The target is a bacterial DNA-binding protein of the MmcQ/YjbR family. Its site is a mostly helical surface that mixes hydrophobic and acidic side chains.

Target sequence: MAKAKRHTPRKTKAKRGVNYARVQEIARELPGVEDSTSYGTPALKVRGTLLARLKEDGETLVLKTTFTDRELLLGAAPDVFYLTDHYLKYPWILVRLPQIDESFLRELMAEAWQLSAPASLVKEREKG

The binder is a nanobody that starts as: QVQLVESGGGLVQAGDSLRLSCAASGLNFENTVMGWFRQAPGREREFVASIGWGGNTYYGTDSVKGRFAISRDNAKNTMYLQMNSLKPEDTAVYYCAARDLDRSSRKIIYWGQGTQVTVSS

Residues are numbered sequentially, without an antibody scheme. All structures and binding outcomes are computed predictions, not measurements.

The site spans target Thr68 to Ala76, the following loop at Pro78, and a second helix carrying Phe104 and Glu111. The nanobody's framework, CDR1 and CDR2 lie along the first helix, while CDR3 reaches both. Each design makes its swaps on the parent, the best design so far.

## Design 1: Gly35 and Arg103

The binder takes methionine in place of Gly35 and threonine in place of Arg103, which graze target Leu72 and Glu107 respectively. Predicted binding strength is lower than the parent's, so the parent stays. The nanobody docks differently, and neither new residue keeps a steady contact. Methionine may crowd the space beside Leu72, though either swap could be responsible.

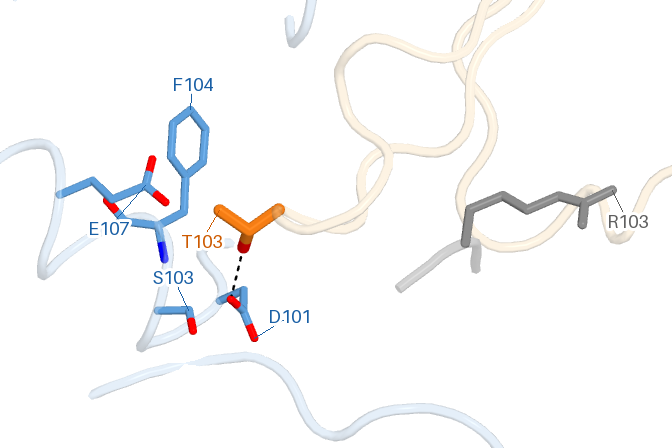
Threonine (orange) in place of Arg103 (gray) near target Phe104 and Glu107 (blue), with the old binder laid onto the new pose. Here and below, any dashes link polar atoms that lie close in one sampled model; the text goes by what most predictions agree on, which may be fewer bonds.

## Design 2: Glu30, Asn31 and Asn56

This design has arginine in place of Glu30, alanine in place of Asn31 and aspartate in place of Asn56. Of the old residues, only Asn56 touches the target, at Pro78. The modelled complex seems just as tightly bound, and the parent stays. Asp56, similar in shape to asparagine, still rests on Pro78, while the other two remain off the target.

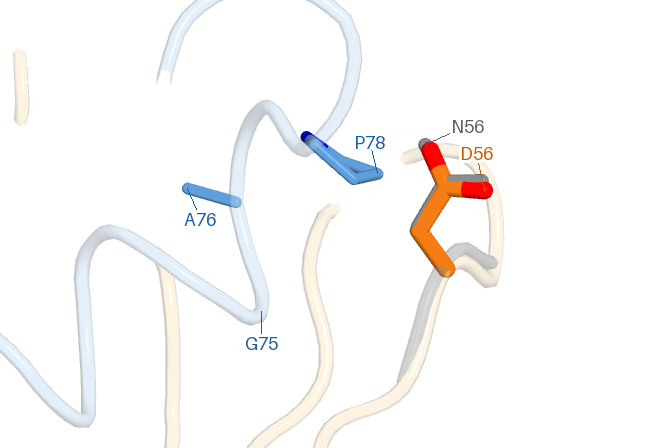
Aspartate in place of Asn56, beside target Gly75, Ala76 and Pro78.

## Design 3: Asn31, Trp53 and Gly54

The swaps are serine in place of Asn31, tyrosine in place of Trp53 and serine in place of Gly54, all at positions without steady target contact. The result is predicted to be on par with the parent, which is retained. The new residues gain no contacts, probably explaining why little changes.

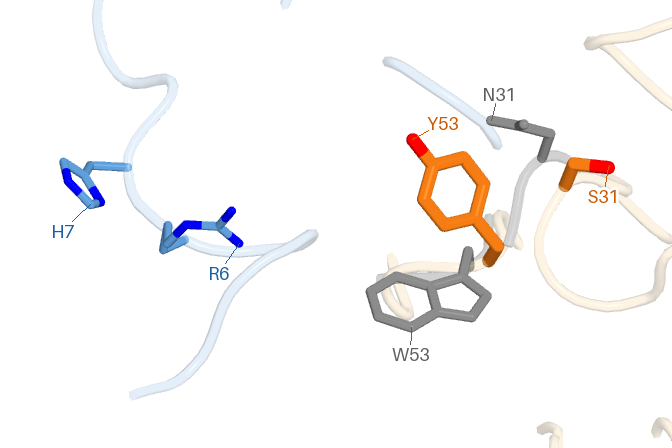
Serine in place of Asn31 and tyrosine in place of Trp53, with target Arg6 and His7.

## Design 4: Asn28, Asn56 and Lys107

The binder takes aspartate in place of Asn28, glutamate in place of Asn56 and arginine in place of Lys107. Asn28 has no steady partner, Asn56 meets target Pro78, and Lys107 lies against target Asp69 and Glu111. With these swaps included, the binder is expected to fall far short of the parent, so they are dropped. No reliable pose emerges. The longer side chains at 56 and 107 may fit poorly, but their effects cannot be separated.

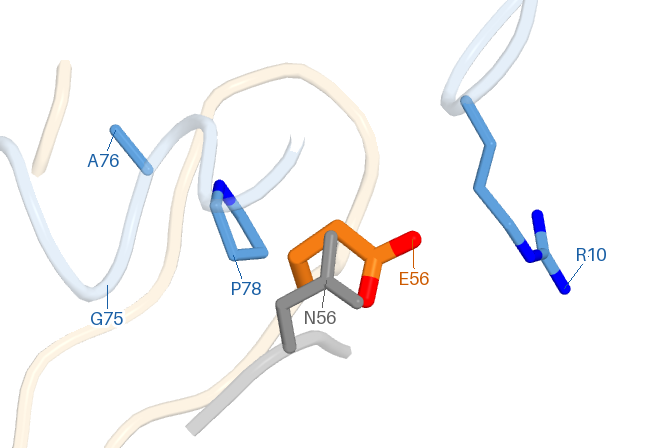
Glutamate in place of Asn56, with target Gly75, Ala76 and Pro78.

## Design 5: Asn28 and Tyr58

Here glycine goes in place of Asn28, which is off the target, and phenylalanine in place of Tyr58, which leans on target Glu71 and Leu74. Computed binding strength is lower, and the parent stands. Phe58 keeps Leu74 but loses Glu71, suggesting that the tyrosine hydroxyl helps beside that acidic residue. Glycine could also loosen CDR1.

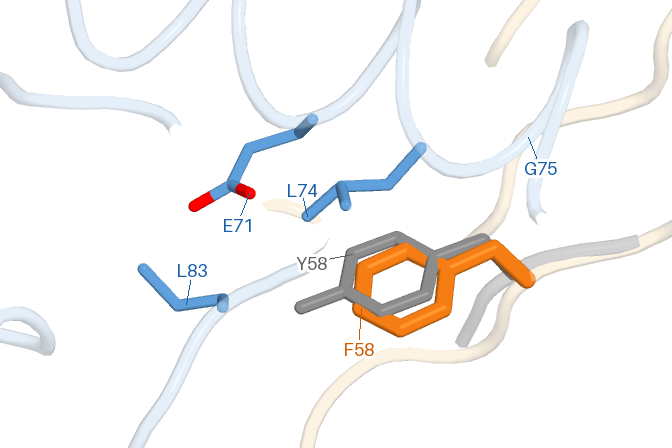
Phenylalanine in place of Tyr58, near target Glu71 and Leu74.

## Design 6: Gly35 and Ser104

This design puts proline in place of Gly35, which brushes target Leu72, and threonine in place of Ser104, which has no steady contact. The modelled complex seems far more loosely bound, and neither swap is kept. There is no dependable pose. Proline is the likelier cause, since it removes a backbone hydrogen-bond donor and can distort a strand.

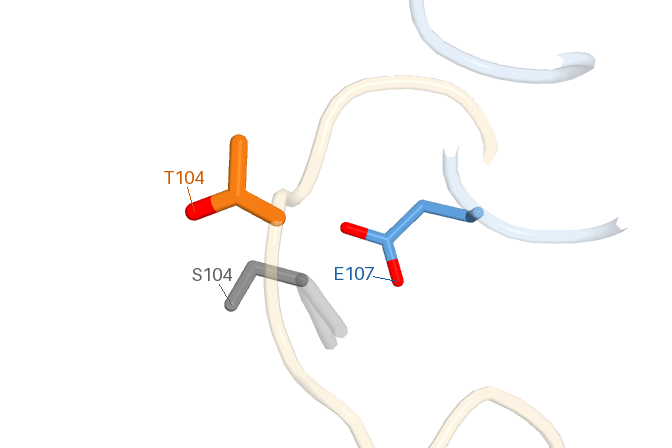
Threonine in place of binder Ser104, with target Glu107.

## Design 7: Gly52

The only swap is alanine in place of Gly52, whose backbone in CDR2 hydrogen-bonds to that of target Gly75. This is predicted to be a poorer binder, so the parent remains. The pose shifts, and Ala52 touches target Ala76 instead of making that bond. Binder Ser50 also loses its hold on target Glu71 and Leu72, and new packing elsewhere does not compensate. The added methyl probably keeps the two backbones from approaching closely.

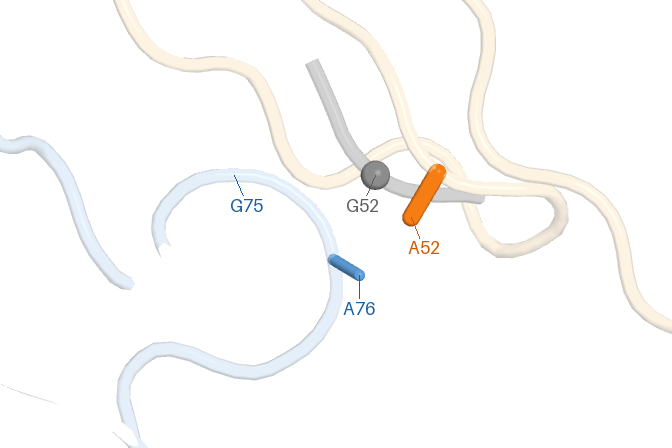
Alanine in place of Gly52, beside target Gly75 and Ala76.

## Design 8: Val33

The binder takes alanine in place of Val33, a CDR1 residue set against target Leu72 and Ala76. With this swap, it is expected to outbind the parent, and it becomes the new parent. Ala33 keeps both contacts. In CDR3, Arg99 gains target Leu72, Ile109 gains target Asp69, and Ile108 takes over from Lys107 against target Glu111. The smaller side chain seems to let the helix settle closer to CDR3.

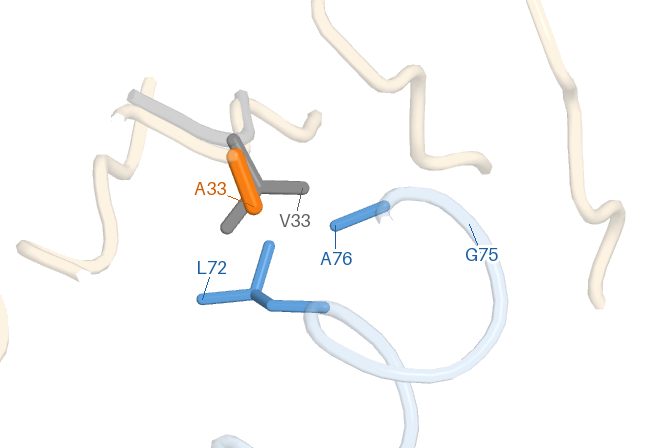
Alanine in place of Val33, with target Leu72, Gly75 and Ala76.

## Design 9: Arg99 and Arg103

The swaps are valine in place of Arg99 and tyrosine in place of Arg103. Arg99 lies against target Asp69 and Leu72 and forms salt bridges with Asp69 and Glu111, while Arg103 skims target Glu107. Predicted binding strength is far below the parent's, and both swaps are discarded. No clear pose is found. Valine cannot make those salt bridges, a plausible cause, though tyrosine may contribute.

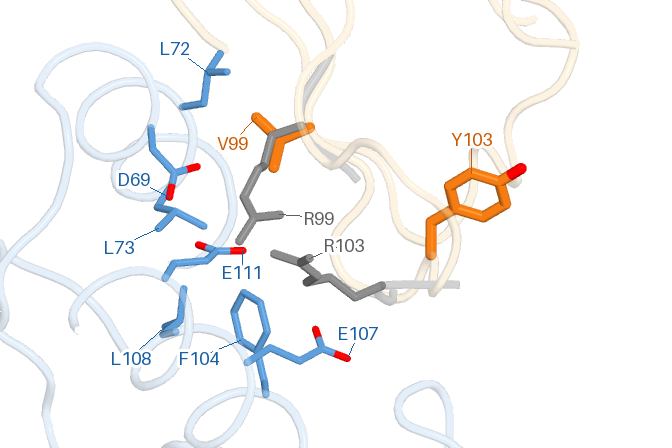
Valine in place of Arg99 and tyrosine in place of Arg103, laid onto the parent's pose near target Asp69, Glu107 and Glu111.

## Design 10: Glu30, Asn31 and Ala33

This design has arginine in place of Glu30, serine in place of Asn31 and valine in place of Ala33. Glu30 has no steady partner, Asn31 grazes target Arg10, and Ala33 meets target Leu72 and Ala76. The modelled complex seems more loosely bound, so the parent stays. Val33 touches the same residues, but the pose shifts and the packing that binder Arg99 and Ile108 gained in design 8 disappears. Valine's bulk is the likely reason, as the other two swaps appear in earlier neutral designs.

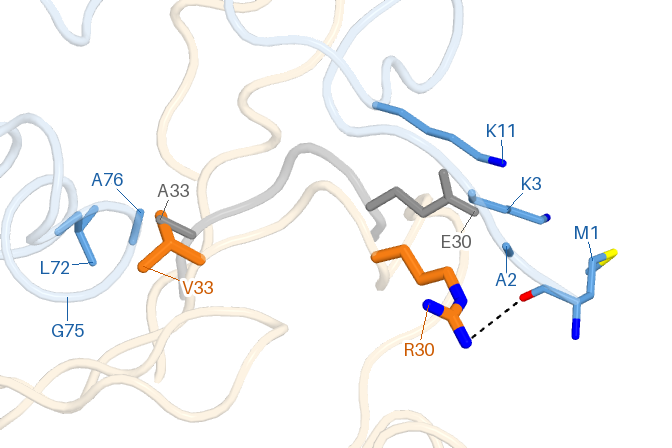
Valine in place of Ala33 and arginine in place of Glu30, with target Lys3, Lys11, Leu72 and Ala76.

## Design 11: Arg99 and Leu101

CDR3 takes tyrosine in place of Arg99, the partner of target Asp69 and Glu111, and aspartate in place of Leu101, which rests on target Phe104. The prediction is a far poorer binder, and the parent is kept. The pose is unresolved. Losing a positive charge and adding a negative one probably suits this acidic surface badly, and aspartate is a poor partner for an aromatic ring.

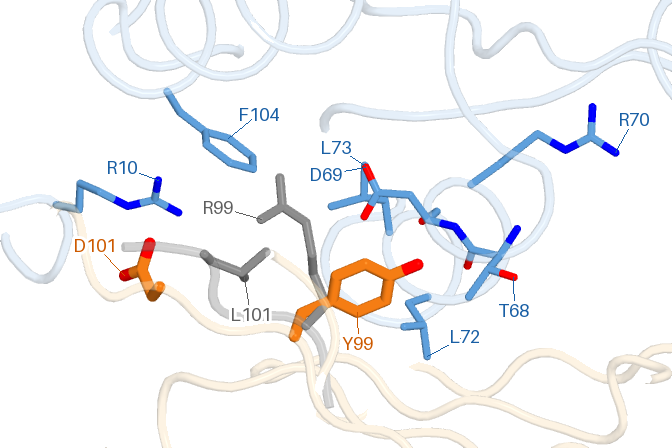
Tyrosine in place of Arg99 and aspartate in place of Leu101, laid onto the parent's pose near target Asp69 and Phe104.

## Design 12: Ser50

The swap is lysine in place of Ser50, which hydrogen-bonds to the backbone of target Glu71 and touches Leu72. With lysine there, the binder is expected to underperform the parent by a wide margin, so the swap is dropped. No trustworthy pose results. A long, charged side chain probably has no room this close to the helix.

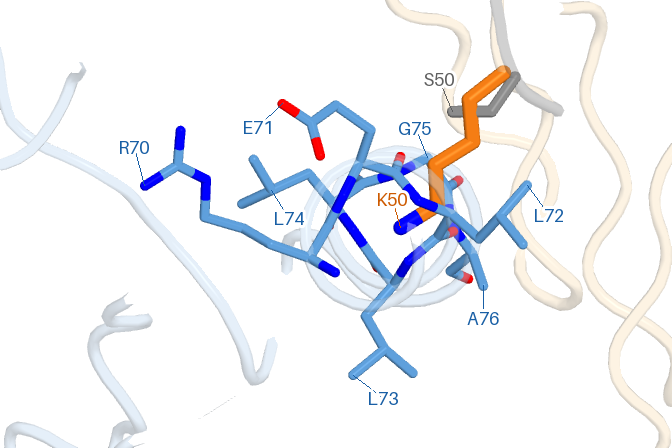
Lysine in place of Ser50, laid onto the parent's pose beside target Glu71, Leu72 and Gly75.

## Design 13: Asn56 and Arg103

The binder takes serine in place of Asn56, which touches target Pro78, and histidine in place of Arg103, which brushes target Glu107. Computed binding strength is higher, making this the new parent. Ser56 keeps Pro78, and both it and binder Ser50 gain hydrogen bonds to the backbone of target Gly75. His103 settles on target Ser103 and Phe104, while binder Lys107 replaces Ile108 and Ile109 against target Glu111 and Asp69. Both swaps add contacts, so either may account for the gain.

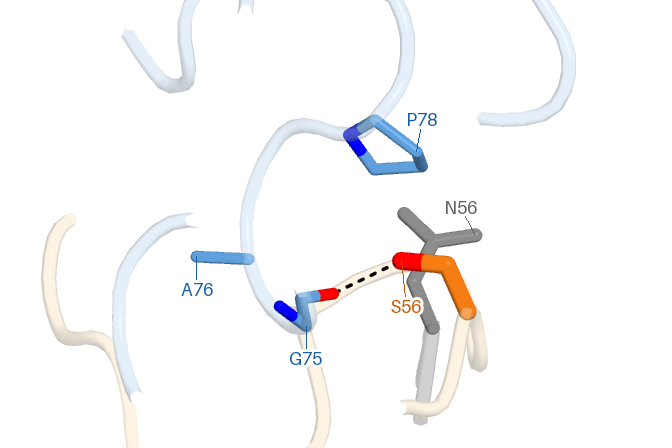
Serine in place of Asn56, with target Gly75, Ala76 and Pro78.

## Design 14: Glu30, Asp100 and His103

This design has arginine in place of Glu30, threonine in place of Asp100 and proline in place of His103. Only His103 has steady contacts, with target Ser103 and Phe104. The modelled complex seems more tightly bound, and all three swaps carry forward. Pro103 keeps those contacts, while Arg30 and Thr100 make none. Binder Arg99 gains target Leu73 and binder Lys107 forms a salt bridge with target Asp69, though binder Ile109 leaves target Thr68 and Leu72. Proline may stiffen CDR3, and shedding two negative charges may suit the acidic site, but neither effect is isolated.

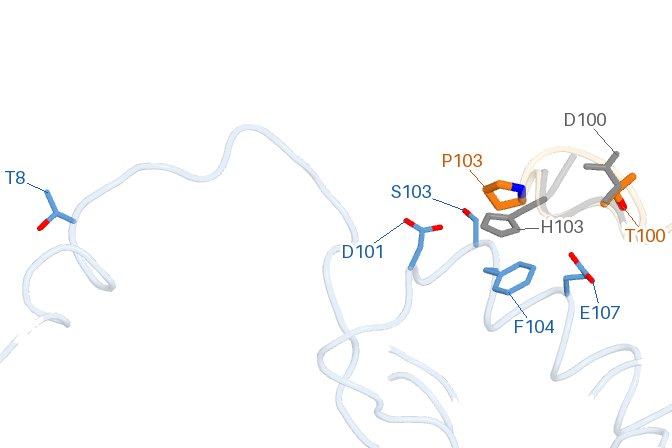
Proline in place of His103 and threonine in place of Asp100, near target Ser103, Phe104 and Glu107.

## Design 15: Arg99 and Leu101

The swaps are methionine in place of Arg99 and glycine in place of Leu101. Both old residues touch target Phe104, and Arg99 also meets target Leu73 and forms a salt bridge with Asp69. This is predicted to be a much poorer binder, and the parent stays. No convincing pose remains, probably because methionine lacks the charge and glycine has no side chain to cover Phe104.

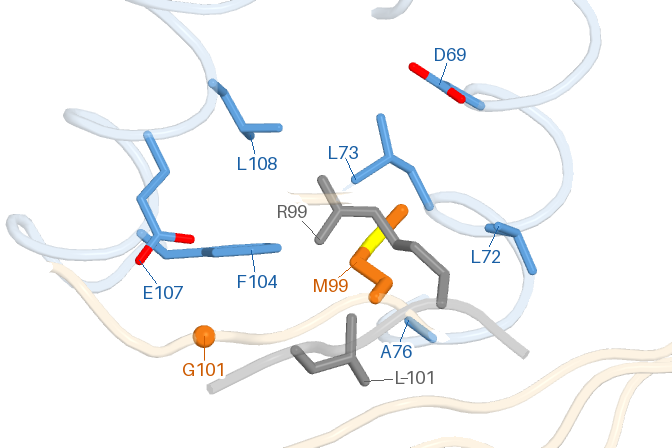
Methionine in place of Arg99 and glycine in place of Leu101, with target Asp69, Leu73 and Phe104.

## Design 16: Arg99

The single swap is tyrosine in place of Arg99, which engages target Asp69, Leu73 and Phe104. With tyrosine included, the binder is expected to trail far behind the parent, which is retained. No reliable pose is found. This swap alone is enough for the loss, suggesting that a neutral, rigid ring cannot replace arginine's charge and flexible reach.

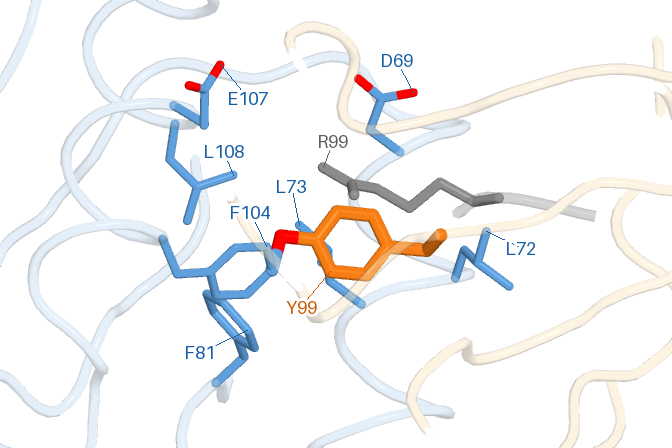
Tyrosine in place of Arg99, with target Asp69, Leu73 and Phe104.

## The resulting binder

Design 14 is the best overall, with a confidently modelled interface and far better predicted binding than the start. It carries alanine in place of Val33, serine in place of Asn56, arginine in place of Glu30, threonine in place of Asp100 and proline in place of Arg103.

Its sequence is: QVQLVESGGGLVQAGDSLRLSCAASGLNFRNTAMGWFRQAPGREREFVASIGWGGSTYYGTDSVKGRFAISRDNAKNTMYLQMNSLKPEDTAVYYCAARTLDPSSRKIIYWGQGTQVTVSS

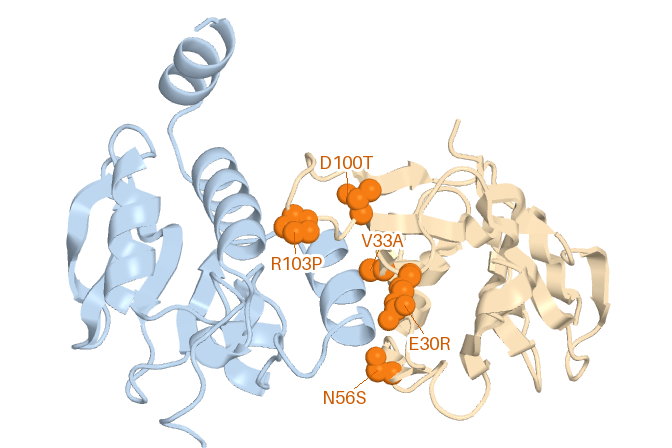
The whole final complex, with the target pale blue, the binder pale orange and side chains that differ from the start as orange spheres.

Along the target's first helix, the predictions favor small binder residues: alanine at 33 against Leu72, glycine at 52 against Gly75, and serines at 50 and 56 that hydrogen-bond to the target backbone. Binder Gly35 and Tyr58 also seem worth keeping, though neither is changed alone. Framework Phe37, Phe47 and Trp111 supply aromatic packing, with no alternatives tested.

In CDR3, the predictions favor arginine at 99, pairing with target Asp69 and lying against Leu73 and Phe104. Binder Lys107 adds salt bridges to target Asp69 and Glu111, while binder Leu101 and Pro103 give target Phe104 nonpolar cover, although their separate contributions are unknown. The changes to avoid are added bulk at binder positions 33, 50 and 52, probably also at 35, and the loss of Arg99.